Target, the ribosome hibernation promoting factor from Planctomycetota (possibly a single domain of it): MEVTVSGKHIEVTEAIREYASEKAKRAARYFNGVTSMDVIIDKTDSHTYGCELIAHINGHDNFVATGAHDDLYACIDETSSKIERQIHDHKEKIKNHKHH

Starting antibody Fv: VH: EVQLVESGGGLVQPGGSLRLSCSASGFTFSEYWMHWVRQVPGKGLVWISFTLSGGSYSAYADSVRGRFIISRDNAKNTLYLEMNNLRGEDTAVYYCARDEDGFDDWGQGTLVTVSS VL: DIQLTQSPDSLAVSLGERATINCKSSQSLDGGSDGGADLNWYQQRPGQPPRLLIHWGSKRASGVPDRFSGSGFGTDFTLTITSLQAEDVAIYYCQQTLYSPSTFGQGTKLEIK

Predicted structure:
């Protein structure tokens, strides 16, 4: 699974890139149907960070999670947890629903 | 078989330093997050530090920030904890743990005793 | 930091009976529709390192018997052990993994009555 990390109004350092990329990979680890993930990080003002994760699913609409937090790493954590739940709920729905 | 073996514990005076090692085998070490957790004998578990698969990001508990340095050498399958300016409250068994949806494998621990 | 408070601190339960251990978080860890949350449970038997029992709020780790189950949502989580056996004598810990630094509860000691 390919992960792209980009920044708006913030430099994406190696530490930020590794953290965001590995959190995104972990969020999708239970479902092979995620083909790629985009992580978009923003510093929206002097006290607030934004994070958006976009999971691309082959043959399905994208999953999108957003978060805002005054700490960048906490922002990534919270947003990753949101996208993980969406991906997990989708996988469980497919597993329990045999209507293909 | 996944194995983690800690070493480098021992008796040290306050203000001293130690370097702990955790030797990993039976899995692809470079693909896993690694943690240090300590336990004062007879007490609970306290998370200390972790580092990501590549080692570019690390985080620390407040009680050790600035004194302890976590690192990893993926070529040697080894995790390290450099402990500086040791205090009596640092006396504990130190475990390394692999992070696979929780800490699914732990070493047996190495005892660090800080005593005057 | 997120604080986890376990209750009780200790309990004694008869063989074959049910044990219930609670973990309360200072912040929501959010349980999903199936009880998914950034909350793990560990068992530590005397003289041994911890063993992962439950991850993601309710998923059993490999090799963990069905008598162990995790549930909960928000700030309130529960580890349930049914059909208690002698080898279940241990200290049990909850752990949150939502935010760094990760934190553990203080532990709950389980004994056979």

The site is mostly helical. The heavy chain covers target Glu18, Tyr19 and Glu22 and the basic stretch at Arg26 and Arg29, while the light chain lies along the helix running from Ala74 to His88. Numbering is sequential along each chain. Antibody residues are labelled heavy or light, and unlabelled residues belong to the target. All structures and outcomes here are model predictions, plausible but untested by experiment.

## Variant 1

Relative to the starting design, methionine in place of heavy Trp33 and glutamate in place of light Asp30 are predicted to make a poorer binder. The tryptophan hydrogen-bonds to Glu22 and lies against Glu22, Lys23 and Arg26, whereas methionine only rests on Glu22. The light-chain glutamate keeps its charge but loses the salt bridge to Arg85. Either loss could be responsible, and new contacts from light His55 and light Trp56 do not compensate.

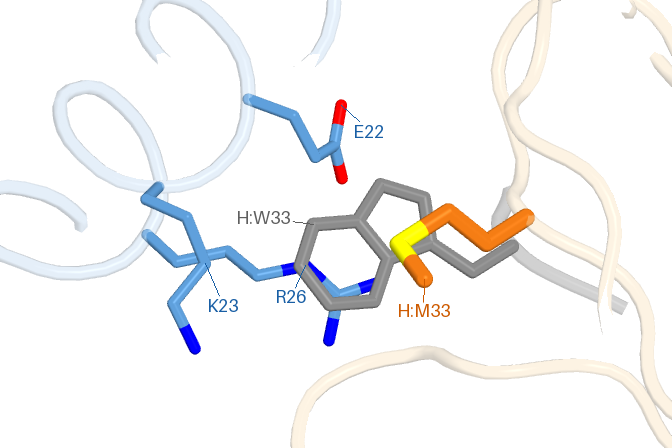
Methionine (new, orange) in place of heavy Trp33 (old, gray), with target Glu22, Lys23 and Arg26 in blue. Here and below, any dashes link polar atoms that lie close in one sampled model; only those that persist from model to model count as bonds in the text.

## Variant 2

With asparagine in place of heavy Leu52 and glycine in place of heavy Tyr57, predicted affinity decreases sharply. The original side chains together cover Ala15, Glu18, Tyr19 and Tyr73. The variant cannot be placed reliably on the target, so the loss of this nonpolar cover is only an inferred cause.

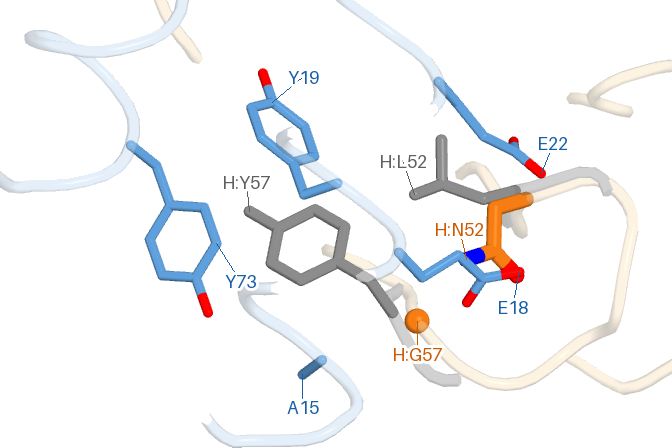
Asparagine at heavy 52 and glycine at heavy 57, overlaid on the earlier pose beside Glu18, Tyr19 and Tyr73.

## Variant 3

Phenylalanine in place of light Tyr99 can be regarded as an upgrade to predicted binding. Tyrosine contacts only Ala74, while phenylalanine also meets Asp77 and Glu78. Removing the hydroxyl from the ring's tip probably lets it settle closer to the helix. Although heavy Asp101 loses its packing against Arg29, this variant becomes the running best.

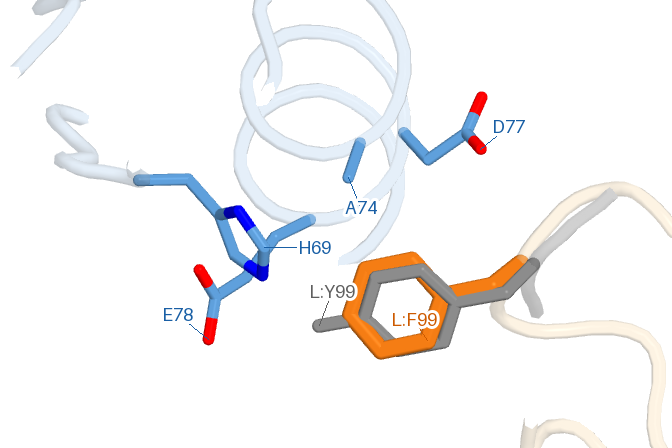
Phenylalanine in place of light Tyr99, with Ala74, Asp77 and Glu78.

## Variant 4

Following substitution of methionine in place of heavy Leu52, the target is expected to be bound far worse than by the running best. Methionine retains the contacts with Glu18 and Tyr19 and adds Ala15, so the contacts do not explain the drop. Leucine's particular shape may fit better than a longer, more flexible chain.

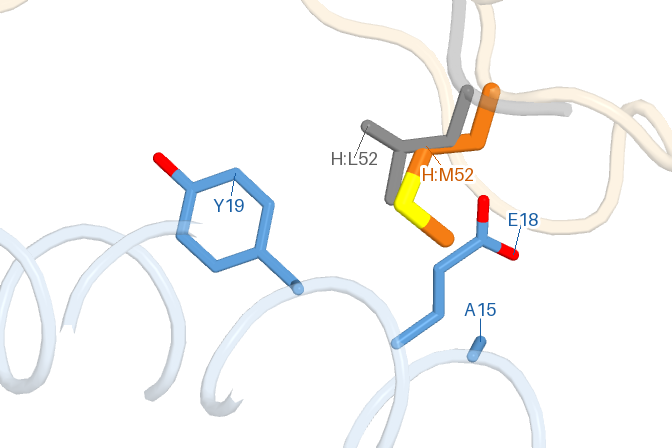
Methionine in place of heavy Leu52 near Ala15, Glu18 and Tyr19, with the previous binder overlaid on the new pose.

## Variant 5

Relative to the running best, arginine in place of heavy Tyr57 and phenylalanine in place of heavy Asp101 give a roughly equivalent binder in the model. Arginine still lies against Tyr19 and Tyr73, but the backbone hydrogen bond to Glu18 disappears. Phenylalanine rests on Arg29 and Tyr30 without aspartate's salt bridge and hydrogen bond. New bonds to these residues from heavy Glu100 and light His55 may offset the losses. Neither substitution is kept.

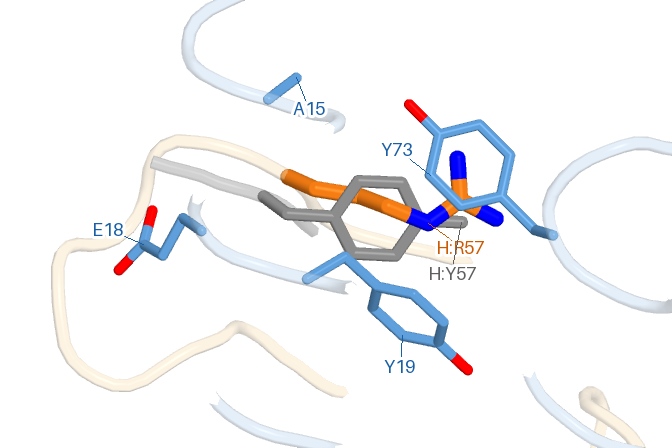
Arginine in place of heavy Tyr57, with Glu18, Tyr19 and Tyr73.

## Variant 6

With isoleucine in place of heavy Leu52, glycine in place of heavy Asp99 and phenylalanine in place of light Leu29, computed affinity decreases. Isoleucine preserves the packing against Glu18 and Tyr19, and the light-chain change loses only a marginal contact with Arg85. Glycine gives up both the salt bridge and the backbone hydrogen bond to Arg26, a plausible cause that this variant does not isolate.

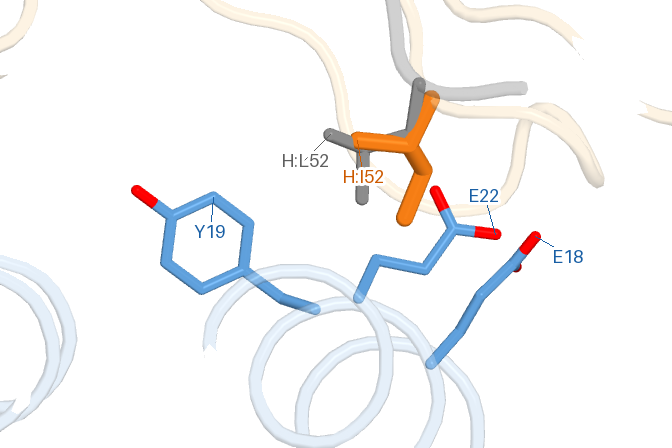
Isoleucine in place of heavy Leu52, with Glu18, Tyr19 and Glu22.

## Variant 7

Histidine in place of heavy Leu52 and lysine in place of heavy Tyr57 amount to a large predicted downgrade to binding. No dependable pose emerges. Both original residues lie against Tyr19, and more polar replacements may be poor partners for its ring.

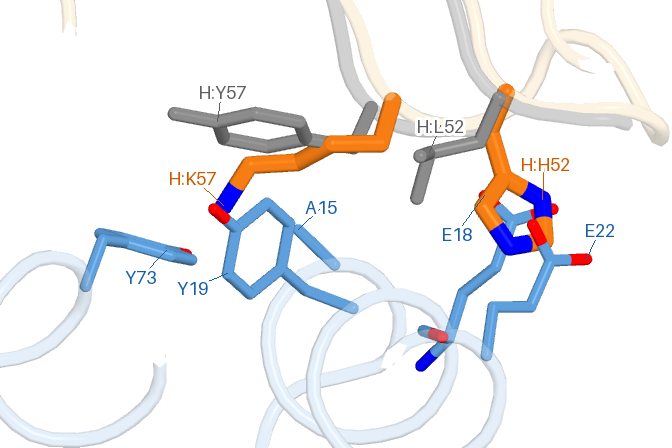
Histidine at heavy 52 and lysine at heavy 57, overlaid on the earlier pose beside Glu18, Tyr19 and Tyr73.

## Variant 8

With histidine in place of heavy Leu52, asparagine in place of heavy Gly54 and threonine in place of light Trp56, the target is expected to be bound far worse than by the running best. The variant's placement is uncertain. In the running best, the leucine covers Glu18 and Tyr19, the glycine backbone bonds to Glu18, and the tryptophan spans Glu84, Arg85 and His88. Both chains may therefore lose their grip at once.

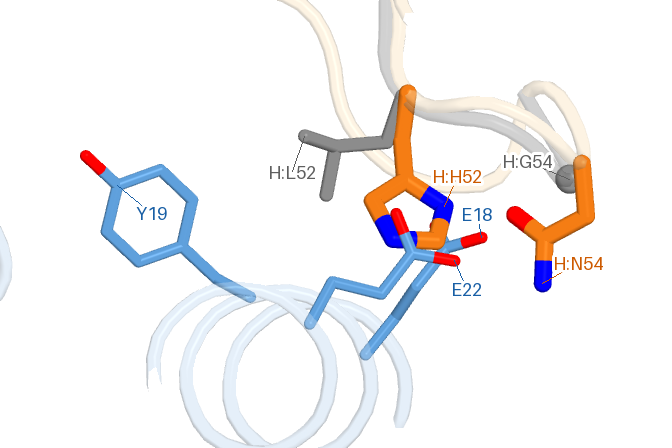
Histidine at heavy 52 and asparagine at heavy 54, overlaid on the earlier pose beside Glu18, Tyr19 and Glu22.

## Variant 9

Relative to the running best, aspartate in place of heavy Leu52, valine in place of heavy Ser56 and phenylalanine in place of heavy Tyr57 are predicted to make a much poorer binder. Aspartate and valine hold no stable contact, and serine's hydrogen bonds to Glu14 and Glu18 vanish. The antibody shifts, bringing the phenylalanine onto Glu22 and heavy Trp33 onto Lys25 and Arg29. Adding a carboxylate and removing a hydroxyl donor probably both suit this acidic patch badly.

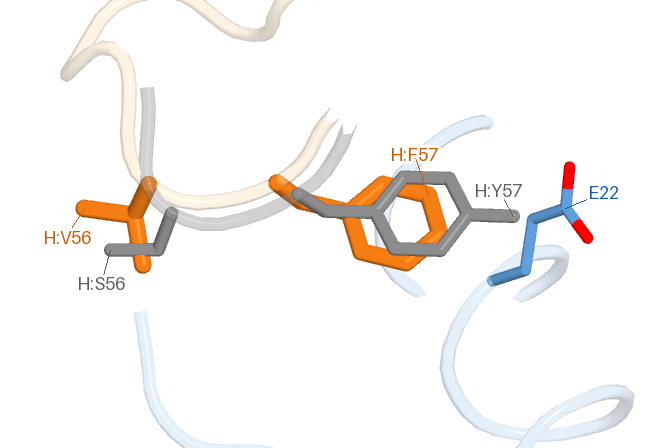
Valine at heavy 56 and phenylalanine at heavy 57, with Glu22 and the previous binder overlaid on the new pose.

## Variant 10

With tyrosine in place of light Phe99 and methionine in place of light Ser100, modelled affinity falls steeply. Tyrosine keeps Asp77 but loses Ala74 and Glu78. Methionine only grazes Tyr19 and Asp77, without serine's backbone hydrogen bond to the latter. Variant 3 suggests that the restored tyrosine accounts for some of the loss.

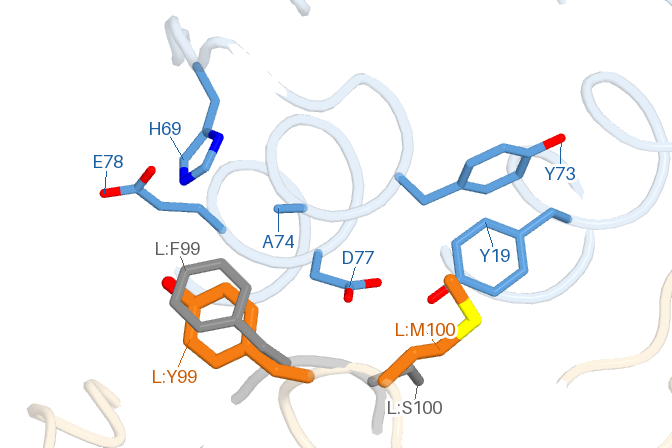
Tyrosine at light 99 and methionine at light 100, with Tyr19, Ala74, Asp77 and Glu78.

## Variant 11

Serine in place of heavy Trp33 represents a large downgrade to predicted binding. The model finds no reliable arrangement for the complex. Serine is presumably too small to replace an indole that bonds to Glu22 while spanning Lys23 and Arg26, consistent with methionine's reduced contact in variant 1.

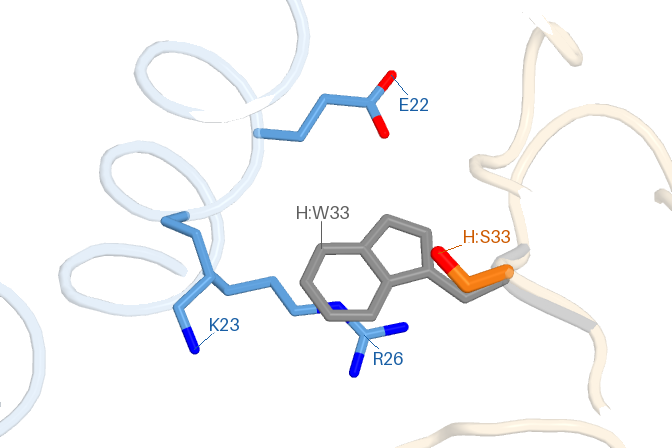
Serine in place of heavy Trp33, overlaid on the earlier pose beside Glu22, Lys23 and Arg26.

## Variant 12

Following introduction of lysine in place of heavy Leu52, arginine in place of heavy Asp99 and glutamate in place of light Leu98, the target is predicted to be bound far more weakly than by the running best. With no trustworthy pose, the reasons are tentative. Arginine would face the like-charged Arg26 where a salt bridge stood, glutamate would approach Asp77, and lysine would disturb the packing at Tyr19.

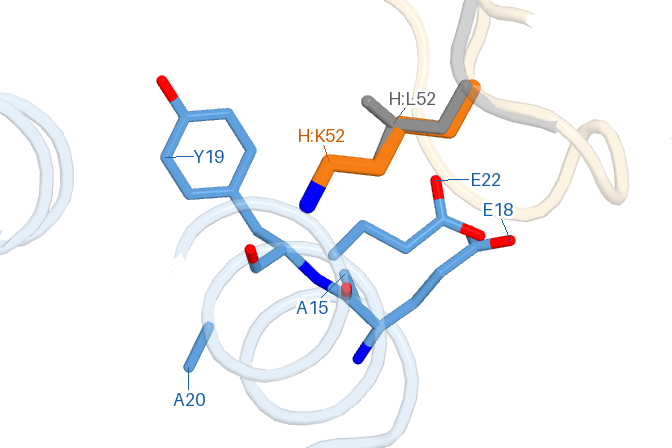
Lysine in place of heavy Leu52, overlaid on the earlier pose beside Glu18, Tyr19 and Glu22.

## Variant 13

Relative to the running best, lysine in place of light Asp38 and leucine in place of light Phe99 are predicted to make a better binder. The aspartate hydrogen-bonds to Ser81 but sits near the like-charged Glu84, whereas lysine lies along Ser81 and forms a salt bridge with Glu84. Leucine preserves the contacts with Ala74, Asp77 and Glu78, and heavy Tyr57 gains Ala15. The charge reversal is the likelier source of the gain, though it is not tested alone. Both substitutions carry forward.

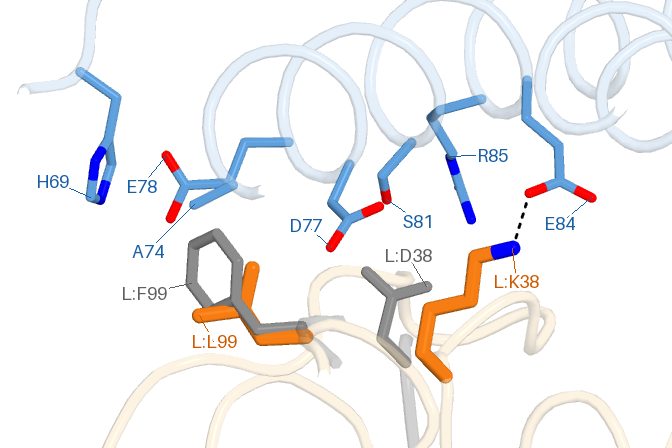
Lysine at light 38 and leucine at light 99, with Ala74, Asp77, Glu78, Ser81 and Glu84.

## Variant 14

With isoleucine in place of light Thr97, predicted affinity is roughly maintained. Neither residue makes lasting contact with the target, which probably explains the indifference. Heavy Ser56 loses its hydrogen bond to Glu14 at no evident cost. The running best is unchanged.

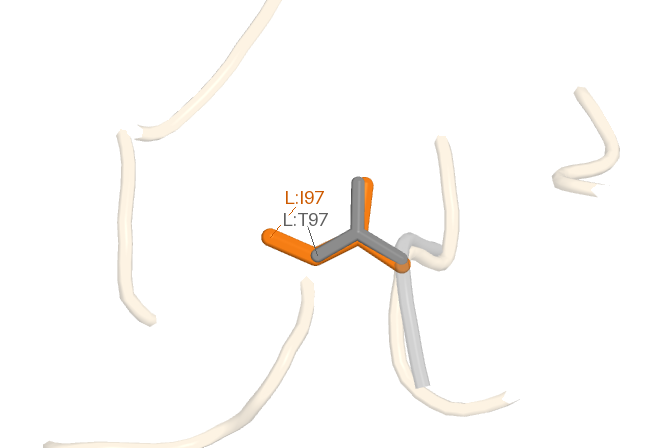
Isoleucine in place of light Thr97, with no target residue near enough to draw.

## Variant 15

Threonine in place of heavy Asp99 and proline in place of light Asp30 constitute a large computed downgrade to binding. Threonine merely brushes Arg26, losing the salt bridge and backbone hydrogen bond, and proline gives up a hydrogen bond to Ser81. Heavy Gly55 and heavy Ser56 also lose contacts around Glu14 and Glu18. Loss of the Arg26 pairing again accompanies a decline, although proline may contribute.

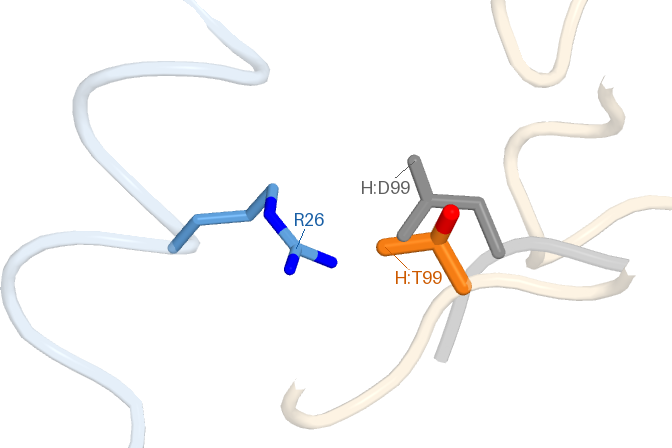
Threonine in place of heavy Asp99, with Arg26.

## Variant 16

With isoleucine in place of light Gly36 and alanine in place of light Ser102, the target is expected to be bound about as well as by the running best. Where glycine only skims Arg85, isoleucine covers Glu84, Arg85 and His88. However, light Trp56 leaves Glu84 and His88 for Tyr30, so packing seems to be exchanged rather than added. Light 102 has no stable contact in either form, and neither substitution is retained.

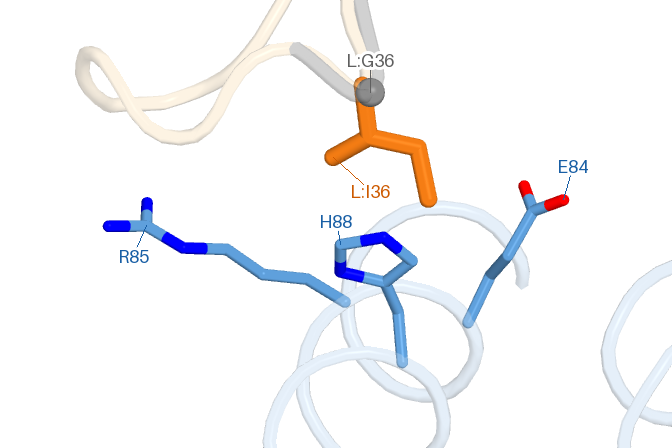
Isoleucine in place of light Gly36, with Glu84, Arg85 and His88.

## Variant 17

Relative to the running best, tryptophan in place of heavy Phe50, proline in place of heavy Phe103 and glutamate in place of light Asp34 give a better binder in the model. The larger ring rests on Tyr19, which phenylalanine scarcely reaches. Glutamate loses a salt bridge to Arg85 but also escapes the like-charged Asp89, while light Gly31 and light Trp56 take up Arg85. Heavy 103 has no stable target contact before or after, so any effect of proline is probably indirect. The contributions cannot be separated, and all three substitutions carry forward.

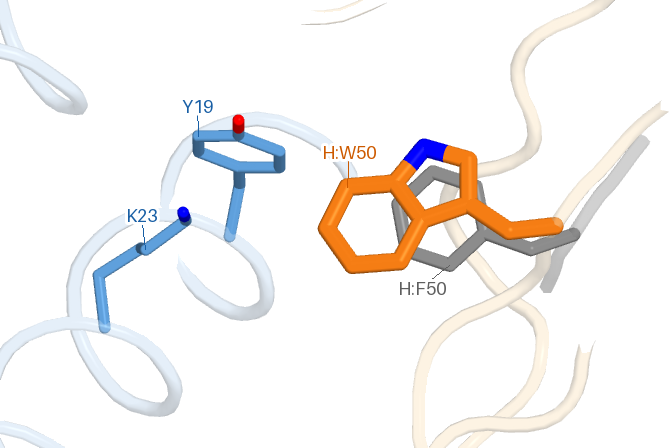
Tryptophan in place of heavy Phe50, with Tyr19 and Lys23.

## Variant 18

With phenylalanine in place of heavy Trp50 and histidine in place of light Leu99, predicted affinity increases. Histidine keeps leucine's packing against Ala74, Asp77 and Glu78 and adds hydrogen bonds to Asp77 and Glu78, while light Leu98 gains contact with Asp77. These gains plausibly outweigh the reduced contact of heavy 50 with Tyr19 and the hydrogen bonds lost by heavy Ser56 and light Asp30. Both substitutions are kept.

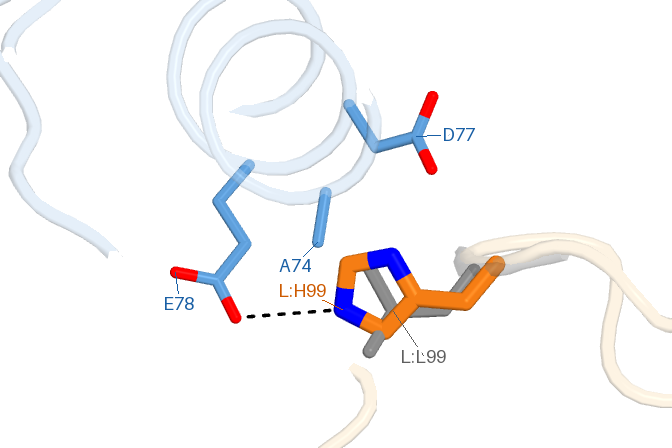
Histidine in place of light Leu99, with Ala74, Asp77 and Glu78.

## Final design and target preferences

Variant 18 is the overall best and is predicted to bind far better than the starting design. It differs from the start by heavy Pro103, light Glu34, light Lys38 and light His99.

Final sequence: VH: EVQLVESGGGLVQPGGSLRLSCSASGFTFSEYWMHWVRQVPGKGLVWISFTLSGGSYSAYADSVRGRFIISRDNAKNTLYLEMNNLRGEDTAVYYCARDEDGPDDWGQGTLVTVSS VL: DIQLTQSPDSLAVSLGERATINCKSSQSLDGGSEGGAKLNWYQQRPGQPPRLLIHWGSKRASGVPDRFSGSGFGTDFTLTITSLQAEDVAIYYCQQTLHSPSTFGQGTKLEIK

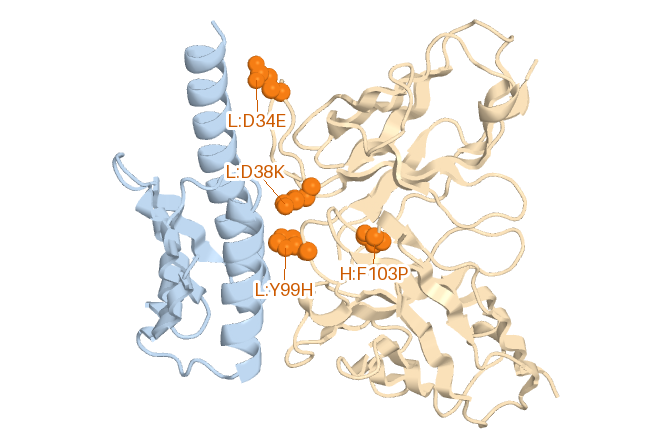
The whole final complex, with the target in pale blue, the antibody in pale orange and side chains that differ from the start as orange spheres.

On the heavy chain, the predictions favor keeping a broad, hydrogen-bonding tryptophan at 33 across Glu22, Lys23 and Arg26, leucine at 52 against Glu18 and Tyr19, and aspartate at 99 opposite Arg26. Every variant that alters one of these fares worse, although only heavy 33 and heavy 52 are tested alone. The serines and glycines at heavy 53 to 56 supply hydrogen bonds to Glu14, Glu18 and Glu22, and heavy 57 appears to need a side chain large enough to cover Tyr19 and Tyr73.

On the light chain, the predictions favor complementing the acidic residues of the helix, with lysine at 38 for Glu84 and a side chain at 99 that fits against Ala74, Asp77 and Glu78, preferably a histidine that can also hydrogen-bond there. Light Trp56 already covers Glu84, Arg85 and His88, and added bulk on that patch brings no evident benefit. The predictions argue against shrinking heavy Trp33, replacing heavy Leu52 even with another hydrophobic residue, removing the acid opposite Arg26, using tyrosine at light 99, and setting like charges against each other across the interface.